The target was a DUF5110 domain-containing protein from a Gammaproteobacteria bacterium.

Target sequence: MLVAPVLDPSGNQTVYLPPGSWIDFFSGKRRQGGVTFTAHYAVDETPVFVREGAVIPEQAPSEYSNAKPLDPLIVNVYGAGEGSFDLYEDDGVSLAYAQGASAHTPIRHARSGDGLEQLLIGPTQGAFQGQLEERSYELRIHTTDRPSSISVDGRPLSPWTWDADQTTAVATLPRRSIRNRIGVEWR

Starting minibinder sequence: RKFRVRVRGFTFEFPDDGSNQRVEASDDDYNVVAFARPKRDRRGRPYYRFLVIYAPKDSDDPDDFLVSLFSLPAGPPDEVVVPPPVGNPFN

Modelled complex:
């Protein structure tokens, strides 16, 4: 669950976190849910939490044109566990009332009982004018401990990097057709 | 100096001063909040990372929220149109 209370940005704010493990989106600090707490937030701060295991795709910094806006597609994974994201794309009409062609890309994260993490990206379903047919991905695993290995579709991936200051693994996945599922595993 | 970000039919105005920002908008269907955070890439070049949260007016359930996450280089033009990915991180 993404919890983003709409509160006064100054002074004390009361935050309820449902049961489960949560990650402060901006600080990266973990909190356990099932509690209500009061915390002081500066005027330029706001409590925003993501559930551990959440998956959030991101558009990378690019020039101000829309040439290849989702190539690479950044895929953020926050902690361990499970999460999913149904990525919606169209030709630039973003309103809920948009008509015509669109595409959906399911992204699913799960952890097995033996601690193996799995991320499944795609396949993309649907089509629209100007759609990318192939895409590269940048995986960002926000965690506490450096993964011992990363594999893509059963093959070891190398190289990838570990940012010790942000406790984040960064890996570039092989370029693939959007019509193919990509399986990523790490431990 | 300020710049406007148009995303998914919403317009947000931000200062180009490297500060943290929270800006709200709405339409008939959504209350929307946009967060801007200054960042630097590995070459030290400044950019802004944006989180946009779309809260449906007909639901109090945070599980119905939509999100967009995207970045723009610092020093943008006066208006930028961004069609970032959008979706529900809980479905």
């Amino acid at each position: 669950m993404l919890v983003a209370p709409v509160l006064d940005p100054s002074g004390n704010q009361t935050v309820y976190l449902p049961p489960g493990s949560w990650i402060d989106f901006f600080s990266g600090k973990r909190r356990q849910g099932g509690v209500t707490f009061t915390a002081h937030y500066a005027v330029d701060e706001t409590p925003v939490f993501v559930r551990e295991g959440a998956v959030i795709p991101e558009q990378a910094p690019s020039e101000y044109s829309n040439a290849k806006p989702l190539d690479p597609l950044i895929v953020n994974v926050y902690g361990a566990g499970e999460g999913s994201f149904d990525l919606y794309e169209d030709d630039g009409v973003s309103l809920a009332y948009a008509q015509g062609a669109s595409a959906h890309t399911p992204i699913r994260h799960a952890r097995s009982g033996d601690g193996l993490e799995q991320l499944l990206i795609g396949p993309t379903q649907g089509a629209f004018q100007g759609q990318l047919e192939e895409r590269s991905y940048e995986l960002r695993i926000h965690t506490t401990d450096r993964p011992s290995s990363i594999s893509v579709d059963g093959r070891p991936l190398s190289p990838w990097t570990w940012d010790a200051d942000q406790t984040t693994a960064v890996a570039t996945l092989p370029r693939r057709s959007i019509r193919n599922r990509i399986g990523v595993e790490w431990r | 100096r300020k710049f406007r970000v148009r995303v998914r039919g919403f317009t947000f105005e931000f200062p180009d001063d490297g500060s943290n920002q929270r800006v709200e908008a709405s339409d008939d269907d959504y209350n929307v909040v946009a967060f801007a955070r200054p960042k630097r890439d590995r070459r030290g070049r400044p950019y802004y990372r944006f989180l946009v949260i779309y809260a449906p007016k007909d639901s109090d359930d945070p599980d119905d929220f939509l999100v967009s996450l995207f970045s723009l280089p610092a020093g943008p033009p006066d208006e930028v149109v961004v069609p970032p990915p959008v979706g529900n991180p809980f479905n």

All structures were computed rather than measured, so every effect on binding should be read as a prediction.

The first round tested R22Y, and predicted binding was essentially unaffected. In the third strand of the binder, R22 had donated a hydrogen bond to target T46, whereas the tyrosine only grazed target L7. That bond appeared to be dispensable, and the starting design remained the parent sequence.

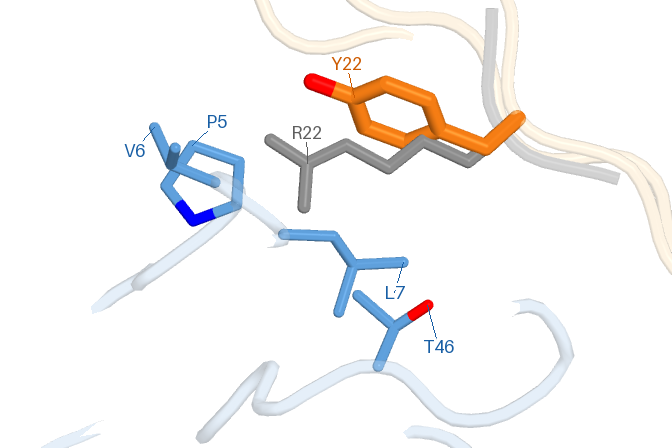
R22Y beside target P5, V6, L7 and T46, with the old side chain in gray, the new one in orange and target residues in blue. These views use one predicted model apiece and draw its polar contacts as dashes; only those that persist from model to model count as bonds in the text.

What P84A did was strengthen predicted binding. Both proline and alanine made only marginal contact with target Q59 from this binder loop, so the contacts did not explain the gain. Removing one ring from a run of prolines may have let the backbone settle more comfortably. The variant became the parent sequence.

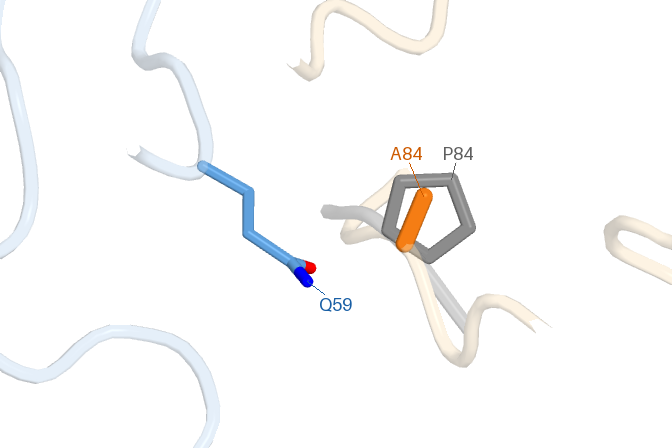
P84A beside target Q59.

For F65I, the predicted effect on binding was negligible. The phenylalanine, in a binder loop, had no persistent partner, and the isoleucine merely brushed target M1. Elsewhere, binder R8 gained contacts with target S94 and L95, while binder N91 lost a backbone hydrogen bond to target S84. The substitution was not retained.

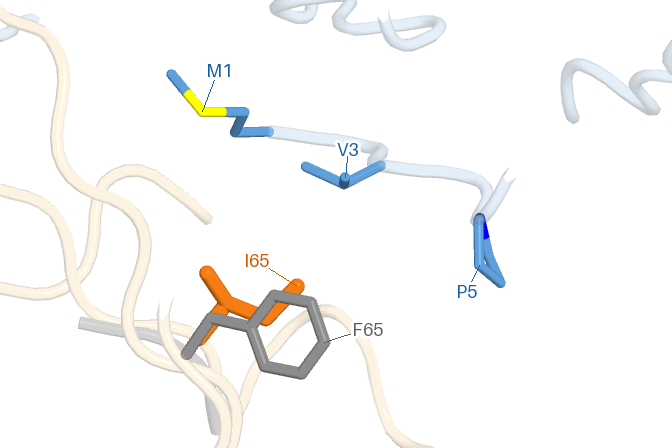
F65I near target M1, V3 and P5.

Under G75K, the computed affinity scarcely moved. This binder loop position lay at the fringe of target Y64 with either residue. The long, charged side chain found no partner and presumably remained in solvent, and the parent sequence was kept.

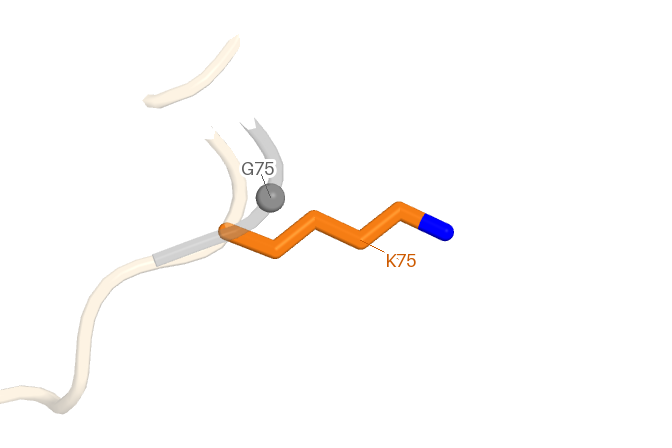
G75K, with no target residue close enough to be drawn.

Round five set N20G, L69W, L72F and P89I together against the parent sequence, and the predicted advantage lay heavily with the parent. The variant could not be placed reliably on the target, so its contacts were unknown. Beforehand, the binder's loop residues N20 and P89 had rested against target D44 and F85 respectively, and L72, in its sixth strand, against target Y64. L69, in the same strand, had nestled among target F25, I56 and E58 while pairing its backbone with Q59. A tryptophan might have crowded that site, but no single substitution could be blamed, and all were discarded.

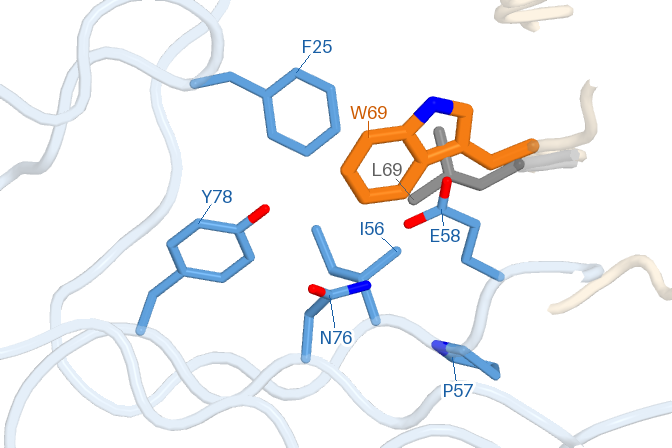
L69W among target F25, I56, P57, E58, N76 and Y78.

With F70W, modelled binding was about the same. Either aromatic ring lay against target Q59 from the binder's sixth strand, although neighboring binder S71 lost its hydrogen bond to target E58. The position seemed to have room for a larger ring without rewarding it, and phenylalanine was kept.

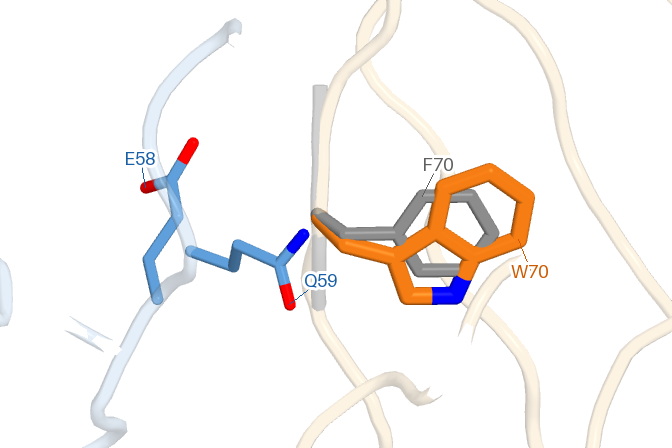
F70W beside target E58 and Q59.

The effect of L51W was to reduce predicted binding sharply. From the binder's fifth strand, leucine had packed against target F25, and tryptophan reached both F25 and I56. However, binder L69 lost its own contact with F25, and binder R49 no longer lay against target E58. The bulky indole probably displaced its neighbors from a closely fitted hydrophobic patch. The variant was rejected.

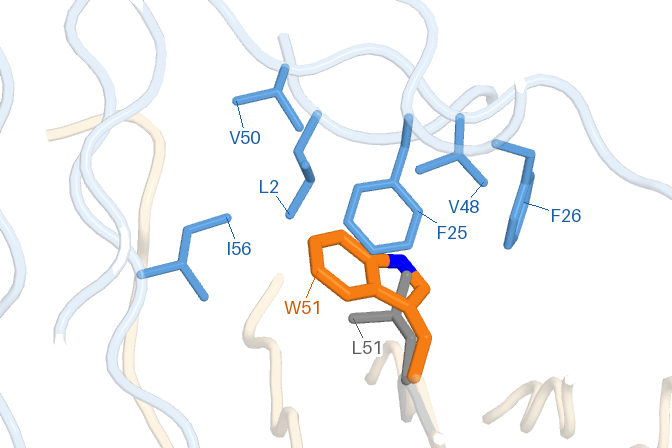
L51W among target L2, F25, F26, V48, V50 and I56.

R49K was predicted to be unfavorable for binding. Arginine, also in the binder's fifth strand, had both packed against target E58 and formed a salt bridge with it. Lysine preserved the bridge but not the packing, and brought its positive charge close to target R140. Binder Y47 and P73 also lost their respective contacts with target P61 and S62. Charge alone was apparently insufficient, perhaps because the flat guanidinium group offered a surface that lysine lacked. Arginine was retained.

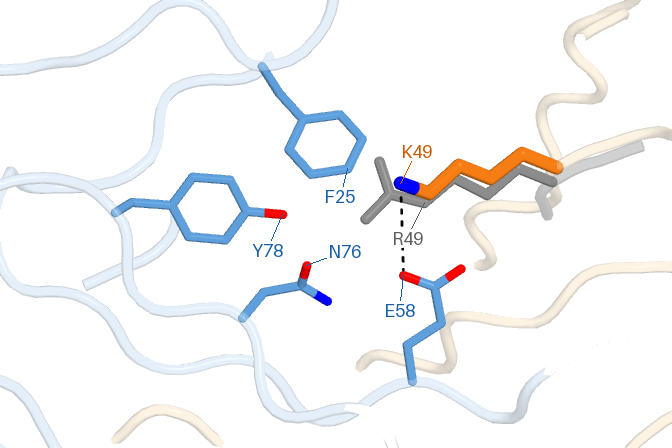
R49K near target F25, E58, N76 and Y78.

Under N91H, predicted affinity held roughly steady. The binder's C-terminal asparagine had made a backbone hydrogen bond with target S84, which the histidine only skimmed. Meanwhile, binder R8 gained hydrogen bonds to the backbone of target V93 and S94, possibly offsetting the loss. The parent sequence was unchanged.

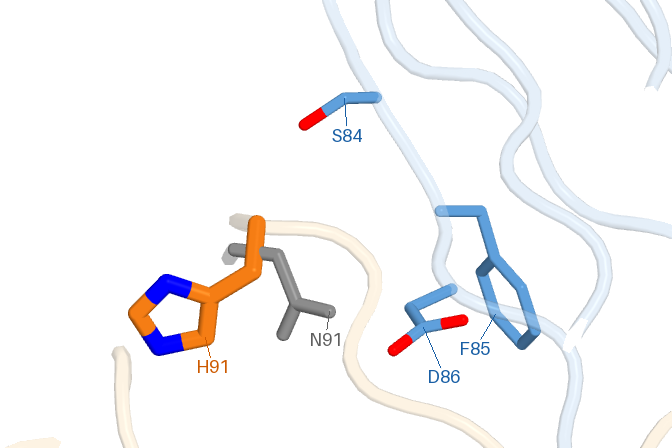
N91H beside target S84, F85 and D86.

Between the combination of N20S, V80K, P85S and N91D and the parent sequence, predicted binding favored the parent. Each altered binder position gave something up. In the loops, S20 kept only a faint contact with target D44, D91 no longer held target S84, and S85 retained target L70 but not the proline's contacts with Q59 and L87. In the seventh strand, K80 abandoned the valine's packing against target Y64. The salt bridge from binder R8 to target D90 also disappeared. Exchanging nonpolar side chains for polar ones may have contributed, but the effects could not be separated, and none was carried forward.

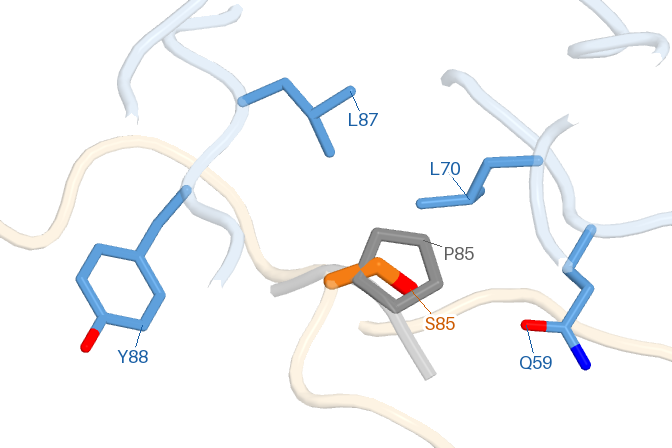
P85S near target Q59, L70, L87 and Y88.

In the case of G87Y, predicted binding suffered severely. The glycine, in the binder's C-terminal loop, had passed lightly over target F85 and D86. Tyrosine packed onto F85, but binder V67 lost its contact with that same residue, binder F35 came away from target V48, and the R8 salt bridge to target D90 broke. The loop probably needed glycine's small size or backbone freedom to lie along the target strand, and glycine was kept.

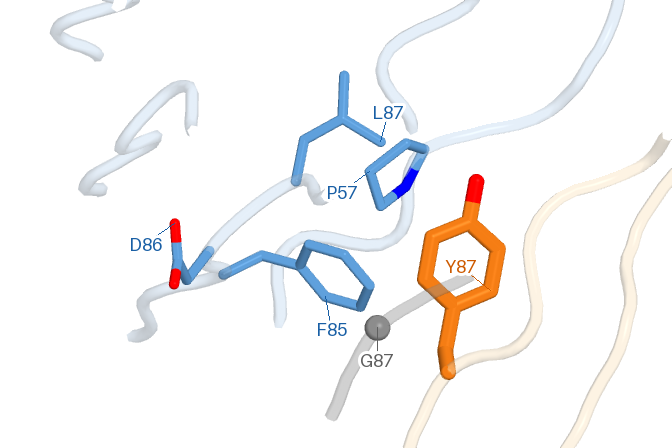
G87Y beside target P57, F85, D86 and L87.

What R22A did was leave computed binding much as it was. Shortening this binder strand residue reduced its hydrogen bond with target T46 to a glancing contact, while binder N20 gained a hydrogen bond to the backbone of target D44. Together with the tyrosine result, this suggested that position 22 was permissive in this pose. The substitution was not adopted.

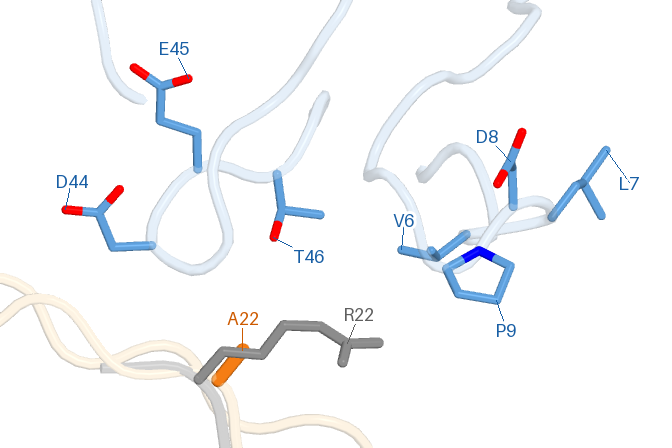
R22A near target V6, L7, D44, E45 and T46.

P83R was favorable for predicted binding. The proline, in a binder loop, had only skirted target Q59, P69 and G92. Arginine lay against target D91 and G92 and donated a hydrogen bond to the D91 backbone, a plausible fit for a long, positive side chain beside an acidic loop. The binder's tail also rearranged: P89 and F90 formed backbone hydrogen bonds with target M1 and S84 respectively, while N91 released S84. The gain may have reflected both changes, and the variant became the parent sequence.

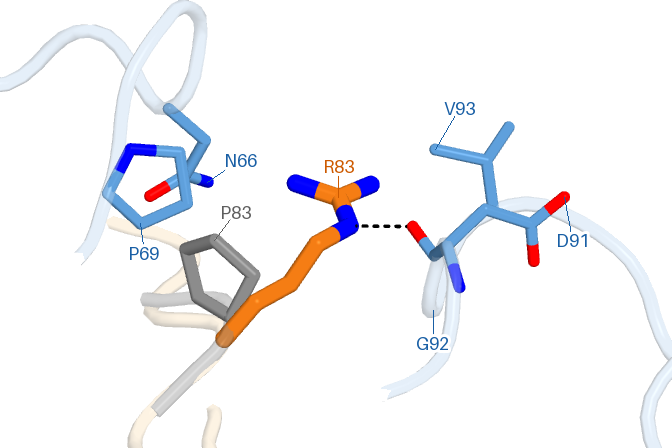
P83R near target N66, P69, D91, G92 and V93.

Under V82A, the predicted affinity moved downward. The valine, in the binder's seventh strand, had made only slight contact with target Q59, and alanine made no lasting contact. The wider changes were more telling, as binder R83 shifted from target G92 toward P69, and the new backbone bonds of binder P89 and F90 were lost. Valine, which favors strand conformations, may have braced the segment that followed it. It was retained.

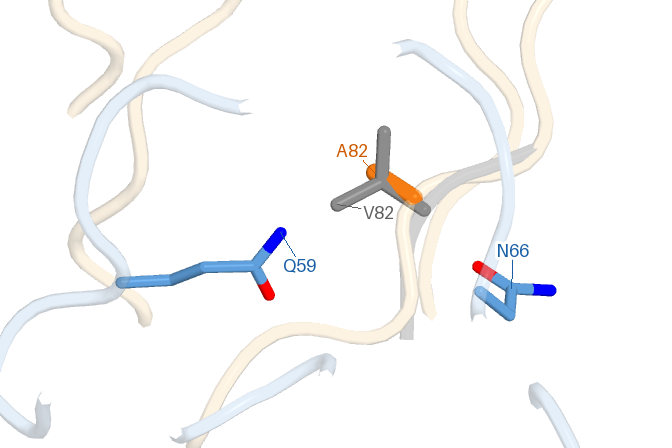
V82A near target Q59 and N66.

V81T against the parent sequence was a near tie in predicted binding. Valine at this adjacent strand position had made a backbone hydrogen bond with target N66. Threonine had no stable partner, and binder F70 lost its contact with target Q59. Neither interaction seemed essential, and the similar branched shape of threonine may have preserved the strand. The parent sequence stood.

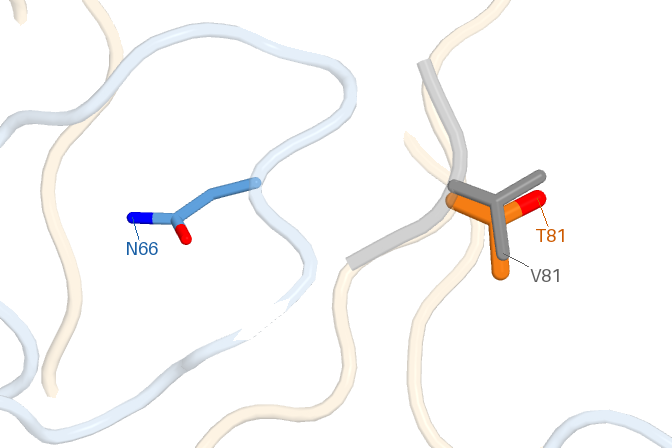
V81T beside target N66.

When R4K, R6K, F65D and F90Y were introduced together, predicted binding improved. Positions 4 and 6, in the binder's first strand, had no sustained target contact before or after. In a binder loop, F65 had grazed target L2, A4 and V6, whereas D65 grazed M1. In the tail, Y90 kept the phenylalanine's backbone pairing with target S84, packed against target R51 and A54, and hydrogen-bonded to the R51 backbone, as a ring tipped with a hydroxyl is suited to do. The pose also shifted: binder N20 and R22 bonded to the backbone of target D44 and A4 respectively, binder V33 met target V3, and the R8 salt bridge to target D90 was lost. Although the tyrosine made the most evident new contacts, credit belonged to the set, which was carried into the parent sequence.

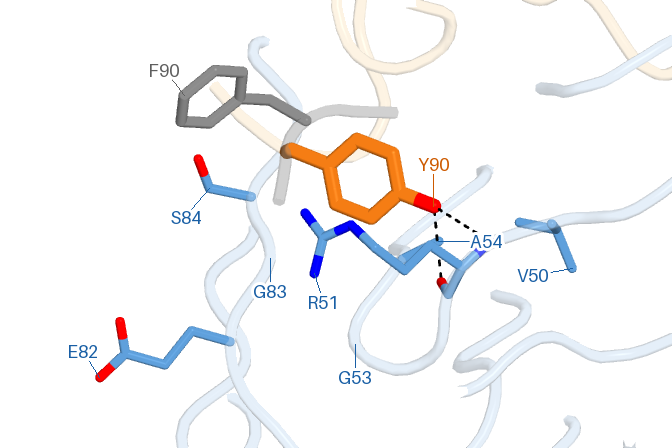
F90Y near target V50, R51, G53, A54 and S84.

The consequence of Y90M was weaker predicted binding. Methionine at this binder tail position lost the packing against target R51 and A54 and the hydrogen bonds to R51 and S84, leaving only a light touch on S84. Recovery of the salt bridge between binder R8 and target D90 did not compensate. This supported a role for tyrosine in the new pose, without distinguishing the ring's contribution from the hydroxyl's. Y90 was kept.

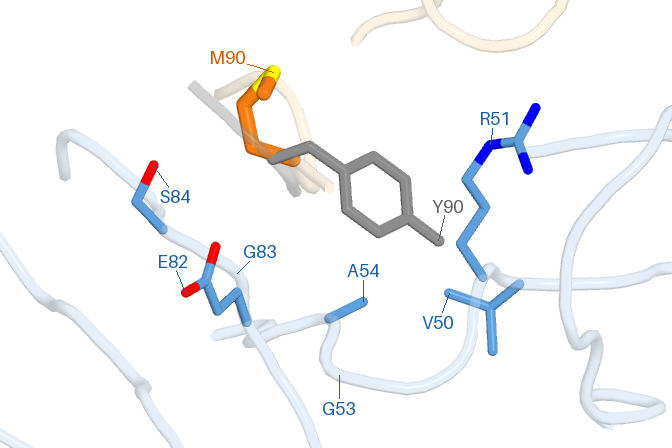
Y90M near target V50, R51, G53, A54 and S84.

For N91L, the predicted effect on binding was unfavorable. In this parent sequence, the binder's terminal asparagine again bonded to target S84. Leucine kept part of that hydrogen bonding but lost the backbone-to-backbone pairing, and the recently acquired contacts of binder N20, R22 and V33 disappeared. Since histidine had been tolerated earlier, the terminus may have preferred a polar residue, or may have mattered more in the shifted pose. The substitution was rejected.

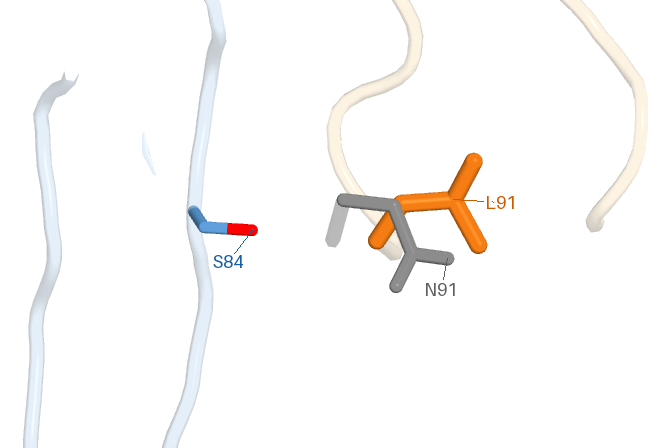
N91L beside target S84.

The best design was therefore that of round sixteen, carrying R4K, R6K, F65D, P83R, P84A and F90Y. It was predicted to bind far better than the starting design, and its interface was modelled with confidence.

Final sequence: RKFKVKVRGFTFEFPDDGSNQRVEASDDDYNVVAFARPKRDRRGRPYYRFLVIYAPKDSDDPDDDLVSLFSLPAGPPDEVVVRAPVGNPYN

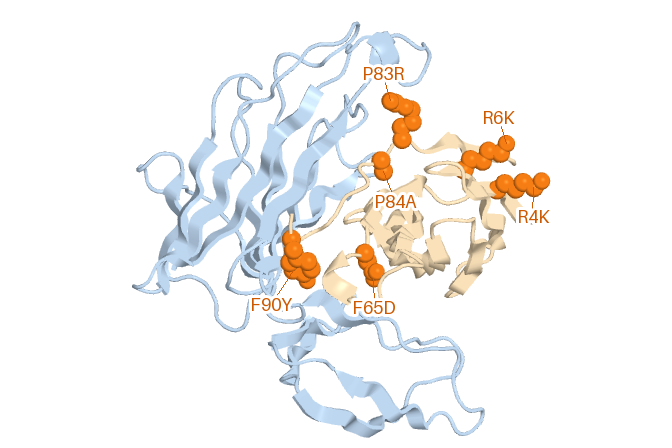
The final complex, with the target in pale blue, the binder in pale orange and the side chains that differ from the start as orange spheres.

Overall, the predictions favored a closely fitted hydrophobic center. Binder F35 covered target V3, F26, T46 and V48, while L51, I53, V67 and L69 shared the surface formed by target M1, F25 and I56. Leucine suited position 51 far better than tryptophan. Beside this patch, binder L69 and S71 paired their backbones with target Q59, and target E58 was better served by arginine than by lysine at position 49. Binder P62 and D63 extended the final interface to target M1 and R51, although neither position was varied.

Along the binder's tail, the models favored valine at 82, arginine at 83 facing the target's acidic D90–G92 loop, alanine at 84 and glycine at 87. Prolines at 85 and 89 supplied nonpolar packing, though neither was tested alone. Tyrosine at 90 engaged target R51 and A54 and, with asparagine at 91, secured the backbone to target S84. Positions 22, 70, 75 and 81 tolerated the substitutions tried. The predictions argued against bulky aromatics at 51 and 87, where a new contact came at the expense of established ones, and against substitutions that loosened the tail from the target's S84 strand.